The starting design, a nanobody (VHH) of 113 residues, had no well-defined position on its target, a Comamonadaceae protein containing the allosteric (dimerisation) domain of 2-isopropylmalate synthase, LeuA. All structures here were predicted, and all changes in binding were computed from them rather than measured.

Target sequence: MSADGGYLGHRLFDAEGGQQGIELRLQGVDGQPQTRRGVGSGPVEAAVAALGLPLRIDSFEQKSLGHGAQAQSLAVIEAAWPGQPGTRFGAALHANTATAAVRAVLSAAARWGESGRKGN

Starting nanobody: QVQLVESGGGLVQPGRSLRLSCAASGYTITNDNVAWYRQAPGKQRELVASIFFLNITTYADSVKGRFTISRDNGKNTVYLQMNSLKPEDTAVYYCNVNYNNYWGQGTQVTVSS

Predicted structure:
Amino acid sequence: MSADGGYLGHRLFDAEGGQQGIELRLQGVDGQPQTRRGVGSGPVEAAVAALGLPLRIDSFEQKSLGHGAQAQSLAVIEAAWPGQPGTRFGAALHANTATAAVRAVLSAAARWGESGRKGN
Amino acid sequence: QVQLVESGGGLVQPGRSLRLSCAASGYTITNDNVAWYRQAPGKQRELVASIFFLNITTYADSVKGRFTISRDNGKNTVYLQMNSLKPEDTAVYYCNVNYNNYWGQGTQVTVSS
């Protein structure tokens, strides 16, 4: 289990009705890559749909850090799991704004995927 | 092409345990979202437990603390460990993969004195 949710890559495409499509490549729990497709109003929503998780995105913030050609986009996602208490945050930094957003979704999902309780 | 086979159901007394298995052929289910549903006679099918490709697990309130979903990557199998069984757990239990695409045939669980 990695902090980036097993992200291997993605491709955005235009879906019917002006929706945003995504093909999201992920490393599975068996180490084999898999591709998932999703559609939504934007890259974040499409990524959530591709994961097939019942996550609700409660907030999404994104801003540039740095200057000029070296600027990076920081994306921060707050996600809730219906029926579970609280929210968990994911974040990602990337030069491409859509990539940062998609990776932040996976980061938030991975926070829900953390296993095991710490020992006392 | 894709087959899901549930097993491990049976007739047991209240308070006992059963372990259900969902084994797949033609598809690697340990890389996907897998859920157990159940349906009692005359009732709608209800979600019991889910395990997601990130190993996130969720449970219906009625089974939380008694049931545990898990997976074995080497056997392409997902399990439902059912402890402290109650008569209201009586139902046909179904394995579901990829939410809308693949279902098993079901296995009967009956909890009765």

Residues were numbered sequentially along each chain, without an antibody numbering scheme. Each design was made from the parent, meaning the best design so far, and its substitutions were kept only if it came out ahead.

The first design combined p.Asn33Asp in the binder's CDR1 loop with p.Ile56Val in CDR2. Neither original residue had contacts that could be trusted. The pair came out behind in the prediction. The nanobody's position remained uncertain, so there was no structural basis for blaming either the added charge or the shorter side chain.

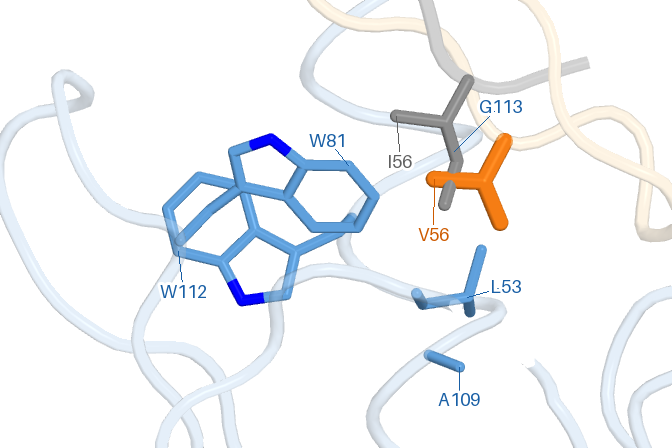
The p.Ile56Val site with target Leu53, Trp81, Ala109, Trp112 and Gly113, showing the old side chain in gray, the new in orange and target residues in blue. These views use one predicted model apiece and draw its polar contacts as dashes; the text follows the consensus of the predictions, so the two can differ.

In CDR2, p.Phe53Leu replaced an aromatic ring, also without assignable partners, with a smaller aliphatic group. This was predicted to improve binding, and the design became the parent. The nanobody now took up a defined position, with its Leu53 against target Arg36 and Leu51. Leucine may have fitted a space that the rigid ring could not, while still burying nonpolar surface.

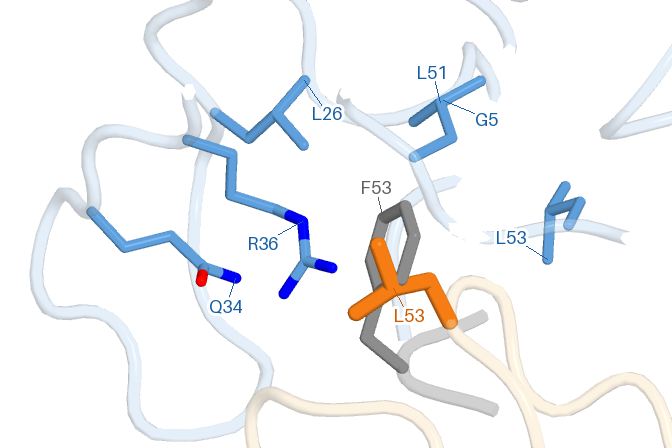
The p.Phe53Leu substitution among target Leu26, Gln34, Arg36, Leu51 and Leu53.

Binder Thr58, which rested against target Trp81, was changed by p.Thr58Leu. The design came out behind its parent in the prediction and could no longer be placed reliably. Although leucine often suits a tryptophan neighbour, this spot may have needed threonine's compact shape or its hydroxyl.

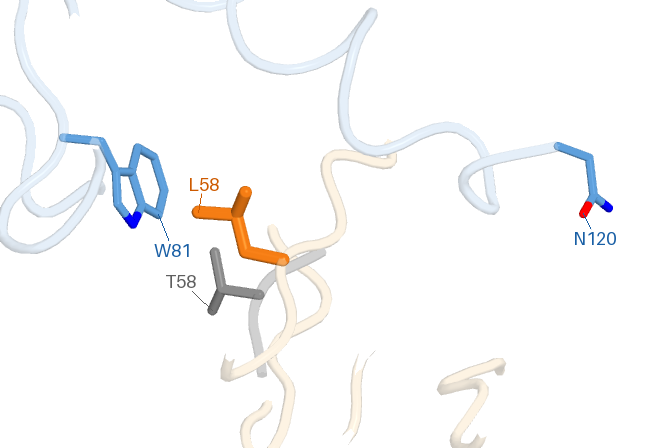
The p.Thr58Leu substitution beside target Trp81 and Asn120.

With p.Asp32Tyr, a neutral aromatic residue replaced the CDR1 aspartate that formed a salt bridge with target Arg36. It was predicted to impair binding severely. No dependable arrangement emerged, plausibly because the arginine had lost its negatively charged partner.

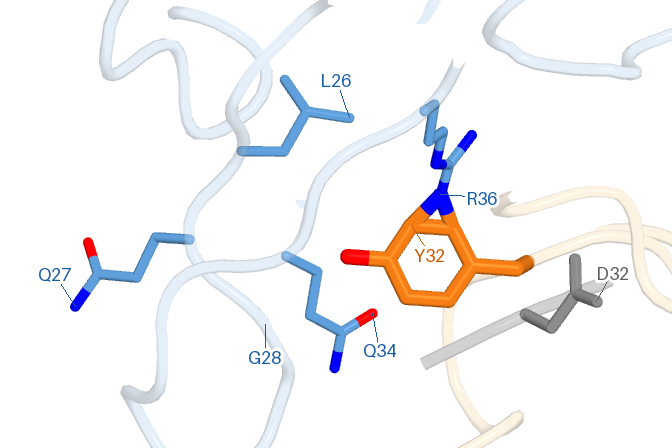
The p.Asp32Tyr site with target Leu26, Gln27, Gly28, Gln34 and Arg36.

The next design paired p.Asp32Thr with p.Asn33Arg. In the parent, Asp32 held the salt bridge, while Asn33 hydrogen-bonded to the backbone of target Leu51 and Gly52. The prediction put this design far behind, with its contacts unresolved. Removing an acid and adding a base near target Arg36 could have turned attraction into repulsion, though the two effects were not separated.

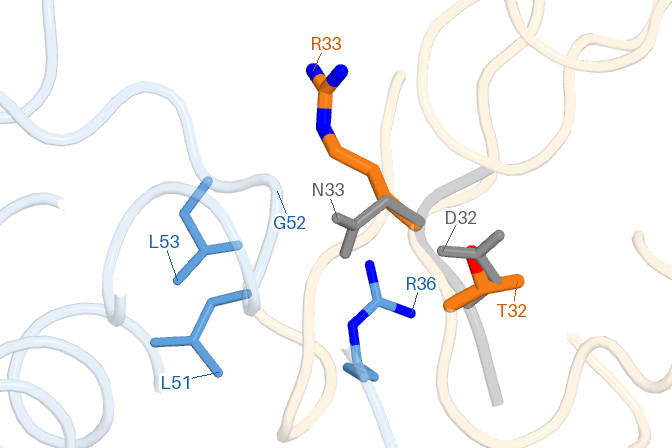
Both p.Asp32Thr and p.Asn33Arg, laid onto the parent's pose, with target Arg36, Leu51, Gly52 and Leu53.

In CDR3, p.Asn98Arg altered a residue that only grazed target Arg36 and Gly52. Predicted binding was greatly impaired, and the nanobody lost its defined position. Such light contacts hardly explained so large an effect, but a long cationic side chain might have crowded or repelled the target's arginine.

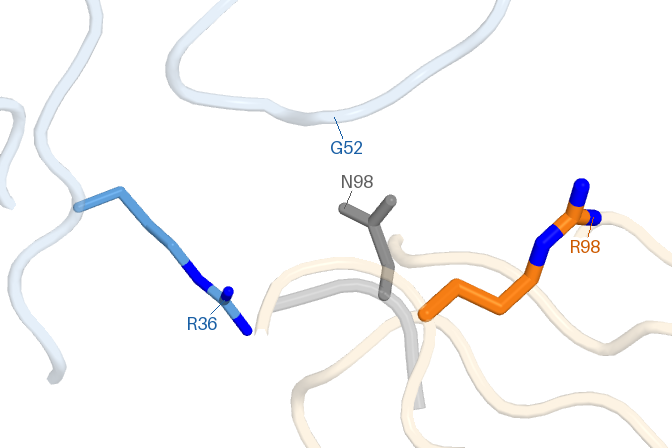
The p.Asn98Arg substitution near target Arg36 and Gly52.

Another design joined p.Asp32Gly, at the salt bridge to target Arg36, with p.Thr58Gln, at the contact with target Trp81. It came out far behind in the prediction and gave no trustworthy interface. Glycine removed the charge and probably loosened CDR1, although the longer glutamine could have added to the loss.

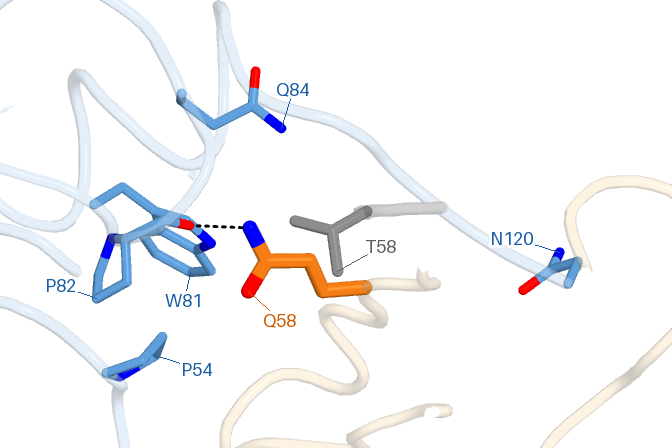
The p.Thr58Gln site with target Pro54, Trp81, Pro82, Gln84 and Asn120.

The substitutions p.Asn31Leu and p.Asn98Phe were made together. Binder Asn31 lay against target Gly28 and Gln34 and hydrogen-bonded to target Asp30, to the backbone of Val29 and, through its own backbone, to Gln34. Binder Asn98 brushed target Arg36 and Gly52. The pair was predicted to impair binding sharply, leaving the complex ill defined. Neither new side chain could form an amide's hydrogen bonds, a likely cost at position 31, but either substitution might have dominated.

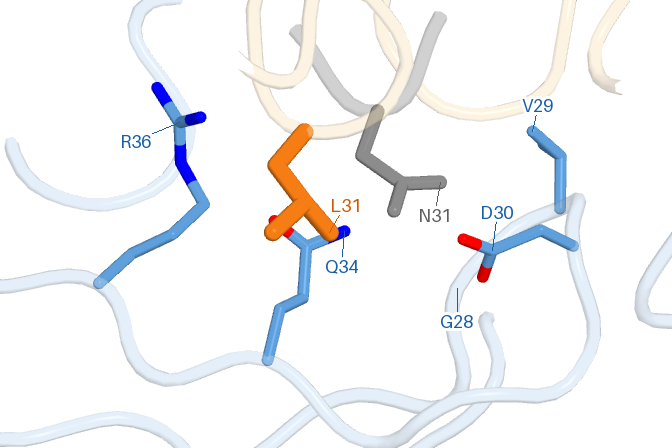
The p.Asn31Leu substitution, overlaid on the parent's pose, with target Gly28, Val29, Asp30, Gln34 and Arg36.

Next, p.Ile56Val was made alone, at a residue nestled against target Trp81, Trp112 and Gly113. In the prediction it came out behind, without a clear placement. Valine, shorter by one carbon, probably filled the space beside the tryptophans less completely.

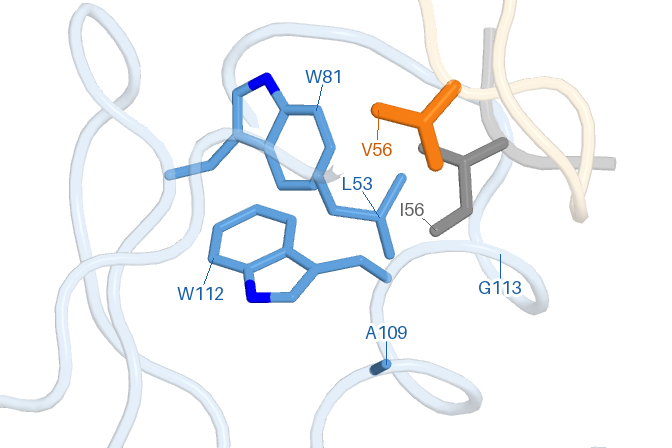
The p.Ile56Val substitution among target Leu53, Trp81, Ala109, Trp112 and Gly113.

Binder Phe52 lay against target Leu53, Pro54 and Trp81, and p.Phe52Met exchanged its ring for a flexible chain. This was predicted to impair binding greatly, and no new contacts could be assigned. Hydrophobicity alone was apparently insufficient where proline and tryptophan offered surfaces suited to a flat aromatic partner.

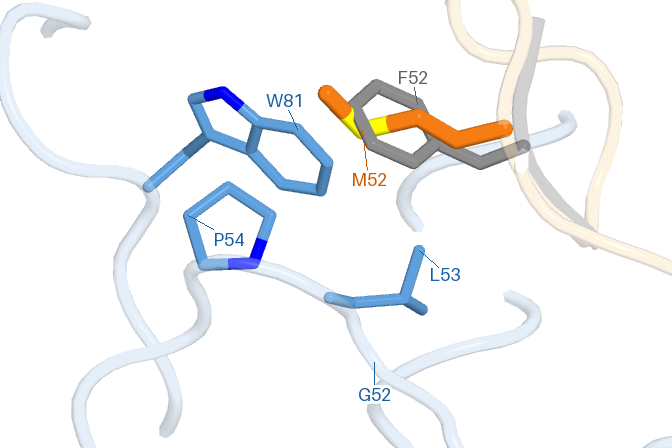
The p.Phe52Met site with target Gly52, Leu53, Pro54 and Trp81.

The same ring gained a hydroxyl in p.Phe52Tyr, accompanied by p.Thr57Lys at a residue in glancing contact with target Gly116 and Asn120. The design came out ahead in the prediction, and both substitutions passed into the new parent. Binder Tyr52 kept the packing against target Leu53, Pro54 and Trp81, while binder Lys57 just reached target Lys118 and Gly119. Retaining the ring probably preserved the fit, but the contacts did not reveal which substitution supplied the gain.

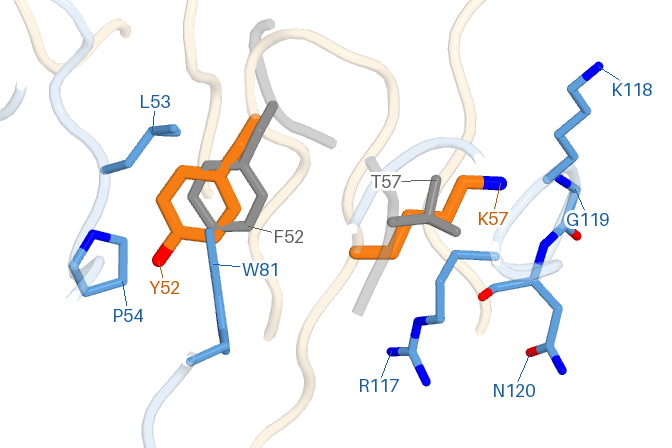
Both p.Phe52Tyr and p.Thr57Lys, with target Leu53, Pro54, Trp81, Lys118 and Gly119.

One design carried both p.Leu53Ser and p.Tyr99Ile. Binder Leu53 touched target Arg36 and Leu51, while Tyr99 in CDR3 leaned on the same arginine and hydrogen-bonded to the backbone of target Arg37. The combination fell far behind in the prediction and had no settled orientation. Serine offered little nonpolar surface and isoleucine no hydroxyl, so both may have weakened the contacts around the arginine.

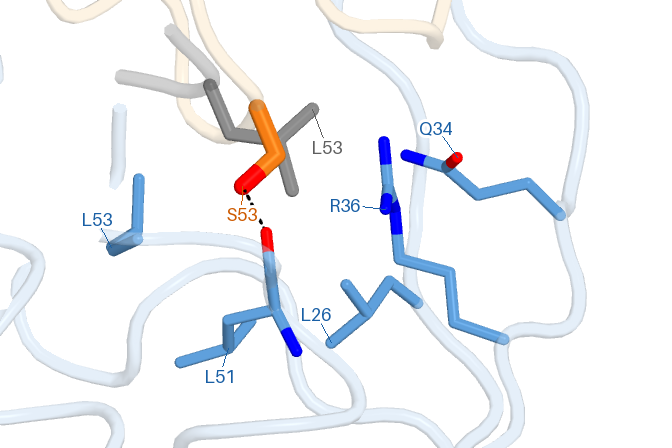
The p.Leu53Ser site with target Leu26, Gln34, Arg36, Leu51 and Leu53.

Those two neighbours of target Arg36 were then changed by p.Leu53Trp and p.Tyr99Gln. Together they were predicted to impair binding. The nanobody shifted, with its Trp53 meeting target Leu26, Leu51 and Leu53, and its Gln99 touching target Arg36 and hydrogen-bonding to the backbone of target Thr35. Binder Leu54 lost contact with target Ala110. The bulky indole may have gained its new packing by displacing the loop, though the glutamine's share was unknown.

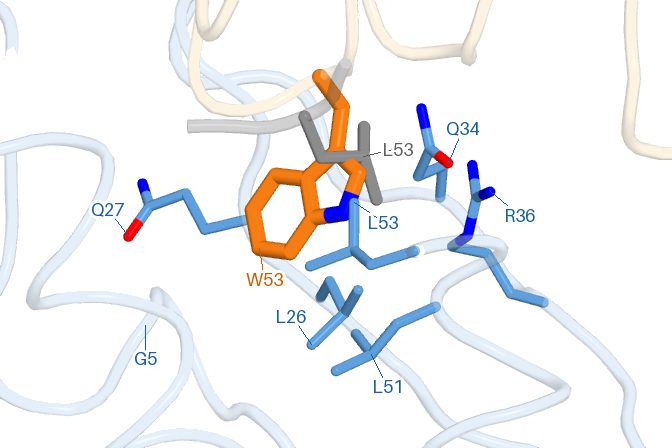
The p.Leu53Trp substitution among target Leu26, Gln34, Arg36, Leu51 and Leu53.

With p.Asp32Glu, the partner of target Arg36 kept its charge and grew by one methylene. The design came out far behind in the prediction, and its position became uncertain. Since every replacement at this site had accompanied a large loss, the salt bridge seemed to require aspartate's short reach as well as its charge.

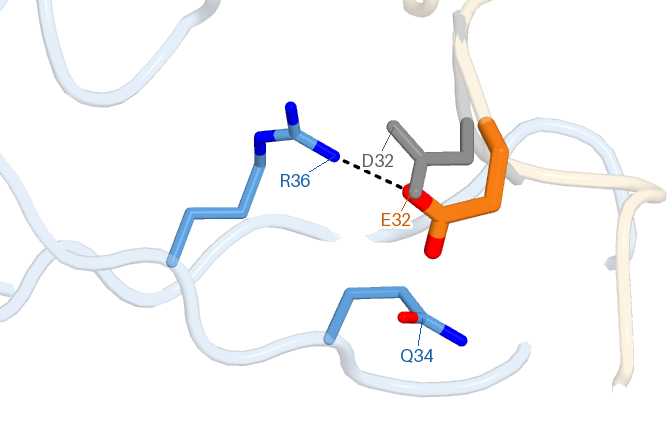
The p.Asp32Glu substitution beside target Gln34 and Arg36.

A smaller ring was introduced by p.Tyr99His, where tyrosine had contacted target Arg36 and hydrogen-bonded to the backbone of target Arg37. It was predicted to improve binding and was carried forward. Binder His99 only skimmed the arginine, and the hydrogen bond was gone, so the contacts did not explain the gain. Possibly the smaller ring let the rest of the interface settle more easily.

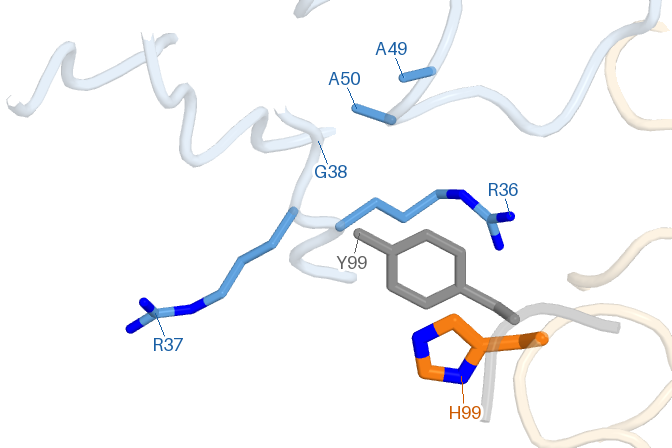
The p.Tyr99His site with target Arg36, Arg37, Gly38, Ala49 and Ala50.

On this parent, p.Asn33Arg changed the residue bonded to the backbone of target Leu51 and Gly52, and p.Thr58Leu changed a neighbour of target Trp81. Predicted binding was heavily impaired, with no reliable complex. The leucine alone had been less damaging in an earlier parent, suggesting that arginine brought a further cost, perhaps through its bulk or its charge near target Arg36.

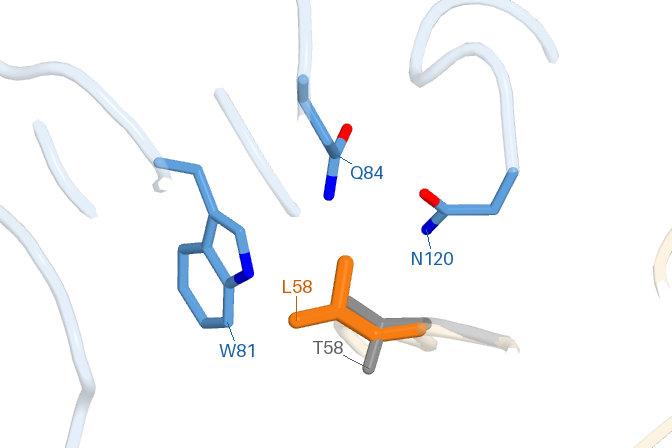
The p.Thr58Leu substitution, laid onto the parent's pose, with target Trp81, Gln84 and Asn120.

Two hydrophobic CDR2 residues were exchanged in p.Leu54Phe and p.Ile56Leu. Binder Leu54 touched target Met1, Gly5, Ala109 and Ala110, and binder Ile56 touched target Trp81 and Trp112. This design came out ahead in the prediction and became the parent. Its Phe54 traded target Met1 for target Leu53 while keeping the other partners, its Leu56 added target Gly113, and the backbone of its Lys57 gained a hydrogen bond to target Trp81. The loop probably sat more snugly against the target helix, but neither substitution could be credited alone.

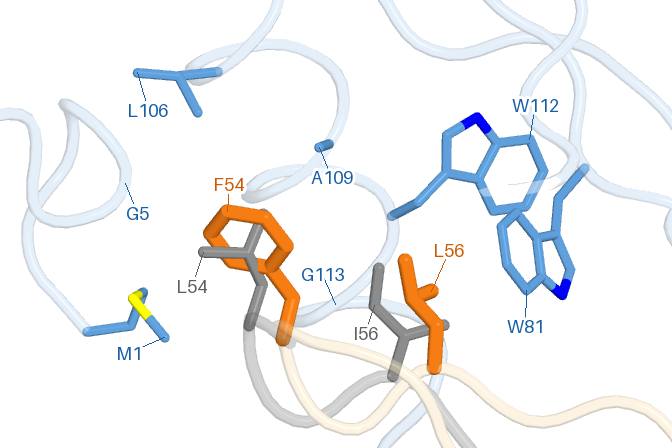
Both p.Leu54Phe and p.Ile56Leu, with target Met1, Gly5, Trp81, Ala109, Trp112 and Gly113.

In CDR1, p.Asn31Tyr enlarged a residue that lay against target Gly28 and Gln34 and hydrogen-bonded to the backbone of target Val29. The prediction placed it far behind. Binder Tyr31 contacted target Gly5, Leu26, Gln27 and Gly28, with hydrogen bonds to the backbone of Gln27 and from its own backbone to target Arg36. Binder His99 now pressed on that arginine, but binder Phe54 lost target Leu53. The new contacts apparently failed to compensate for disturbing the fit that asparagine had allowed.

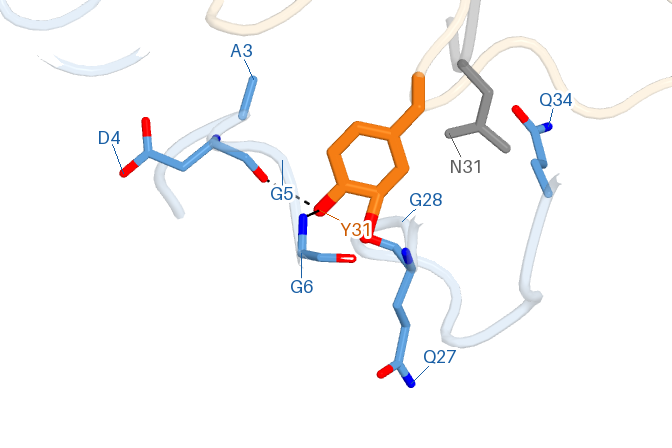
The p.Asn31Tyr site with target Gly5, Gln27, Gly28 and Gln34.

The pair p.Leu53Thr and p.Phe54Asp changed the binder leucine touching target Arg36 and Leu51 and the phenylalanine touching target Gly5, Leu53, Ala109 and Ala110. It was predicted to impair binding severely, and the nanobody could not be positioned with confidence. Lost nonpolar packing and the cost of burying a carboxylate were both plausible causes.

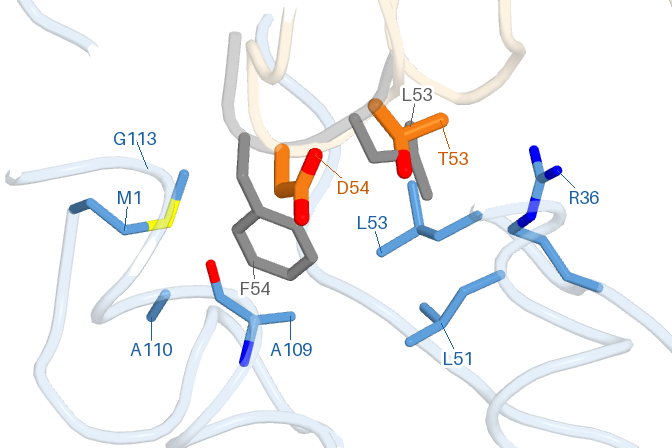
Both p.Leu53Thr and p.Phe54Asp, overlaid on the parent's pose, with target Arg36, Leu51, Leu53, Ala109 and Ala110.

The best design overall carried p.Phe52Tyr, p.Phe53Leu, p.Leu54Phe, p.Ile56Leu, p.Thr57Lys and p.Tyr99His. It came out far ahead of the starting nanobody in the prediction, although its interface was modelled with only moderate confidence.

Final nanobody: QVQLVESGGGLVQPGRSLRLSCAASGYTITNDNVAWYRQAPGKQRELVASIYLFNLKTYADSVKGRFTISRDNGKNTVYLQMNSLKPEDTAVYYCNVNHNNYWGQGTQVTVSS

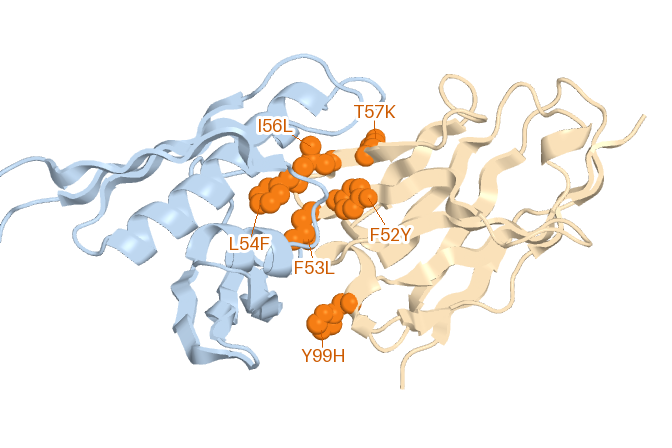
The whole final complex, with the target in pale blue, the binder in pale orange and side chains that differ from the start as orange spheres.

Against this target, the predictions favored a largely hydrophobic CDR2 with closely matched side chains. Binder position 52 suited an aromatic ring against target Pro54 and Trp81, and position 53 suited leucine beside target Arg36 and Leu51. Phenylalanine at 54 and leucine at 56, favored as a pair, covered the target helix from Ala109 to Gly113. The binder's Thr58 and the backbone of its Lys57 added to the hold on target Trp81, while framework Asn73 rested on target Val29.

In CDR1, the predictions favored short polar residues: Asp32 for the salt bridge to target Arg36, and Asn31 and Asn33 for hydrogen bonds to the target backbone, although position 33 was never varied alone. In CDR3 they preferred Asn98 and His99, despite little direct contact. They argued against replacing binder Asp32, even with glutamate, against adding arginine near target Arg36, against bulkier residues at binder positions 31, 58 and 98, and against shortening the hydrophobic side chains of the final CDR2 or exchanging them for small polar or charged ones.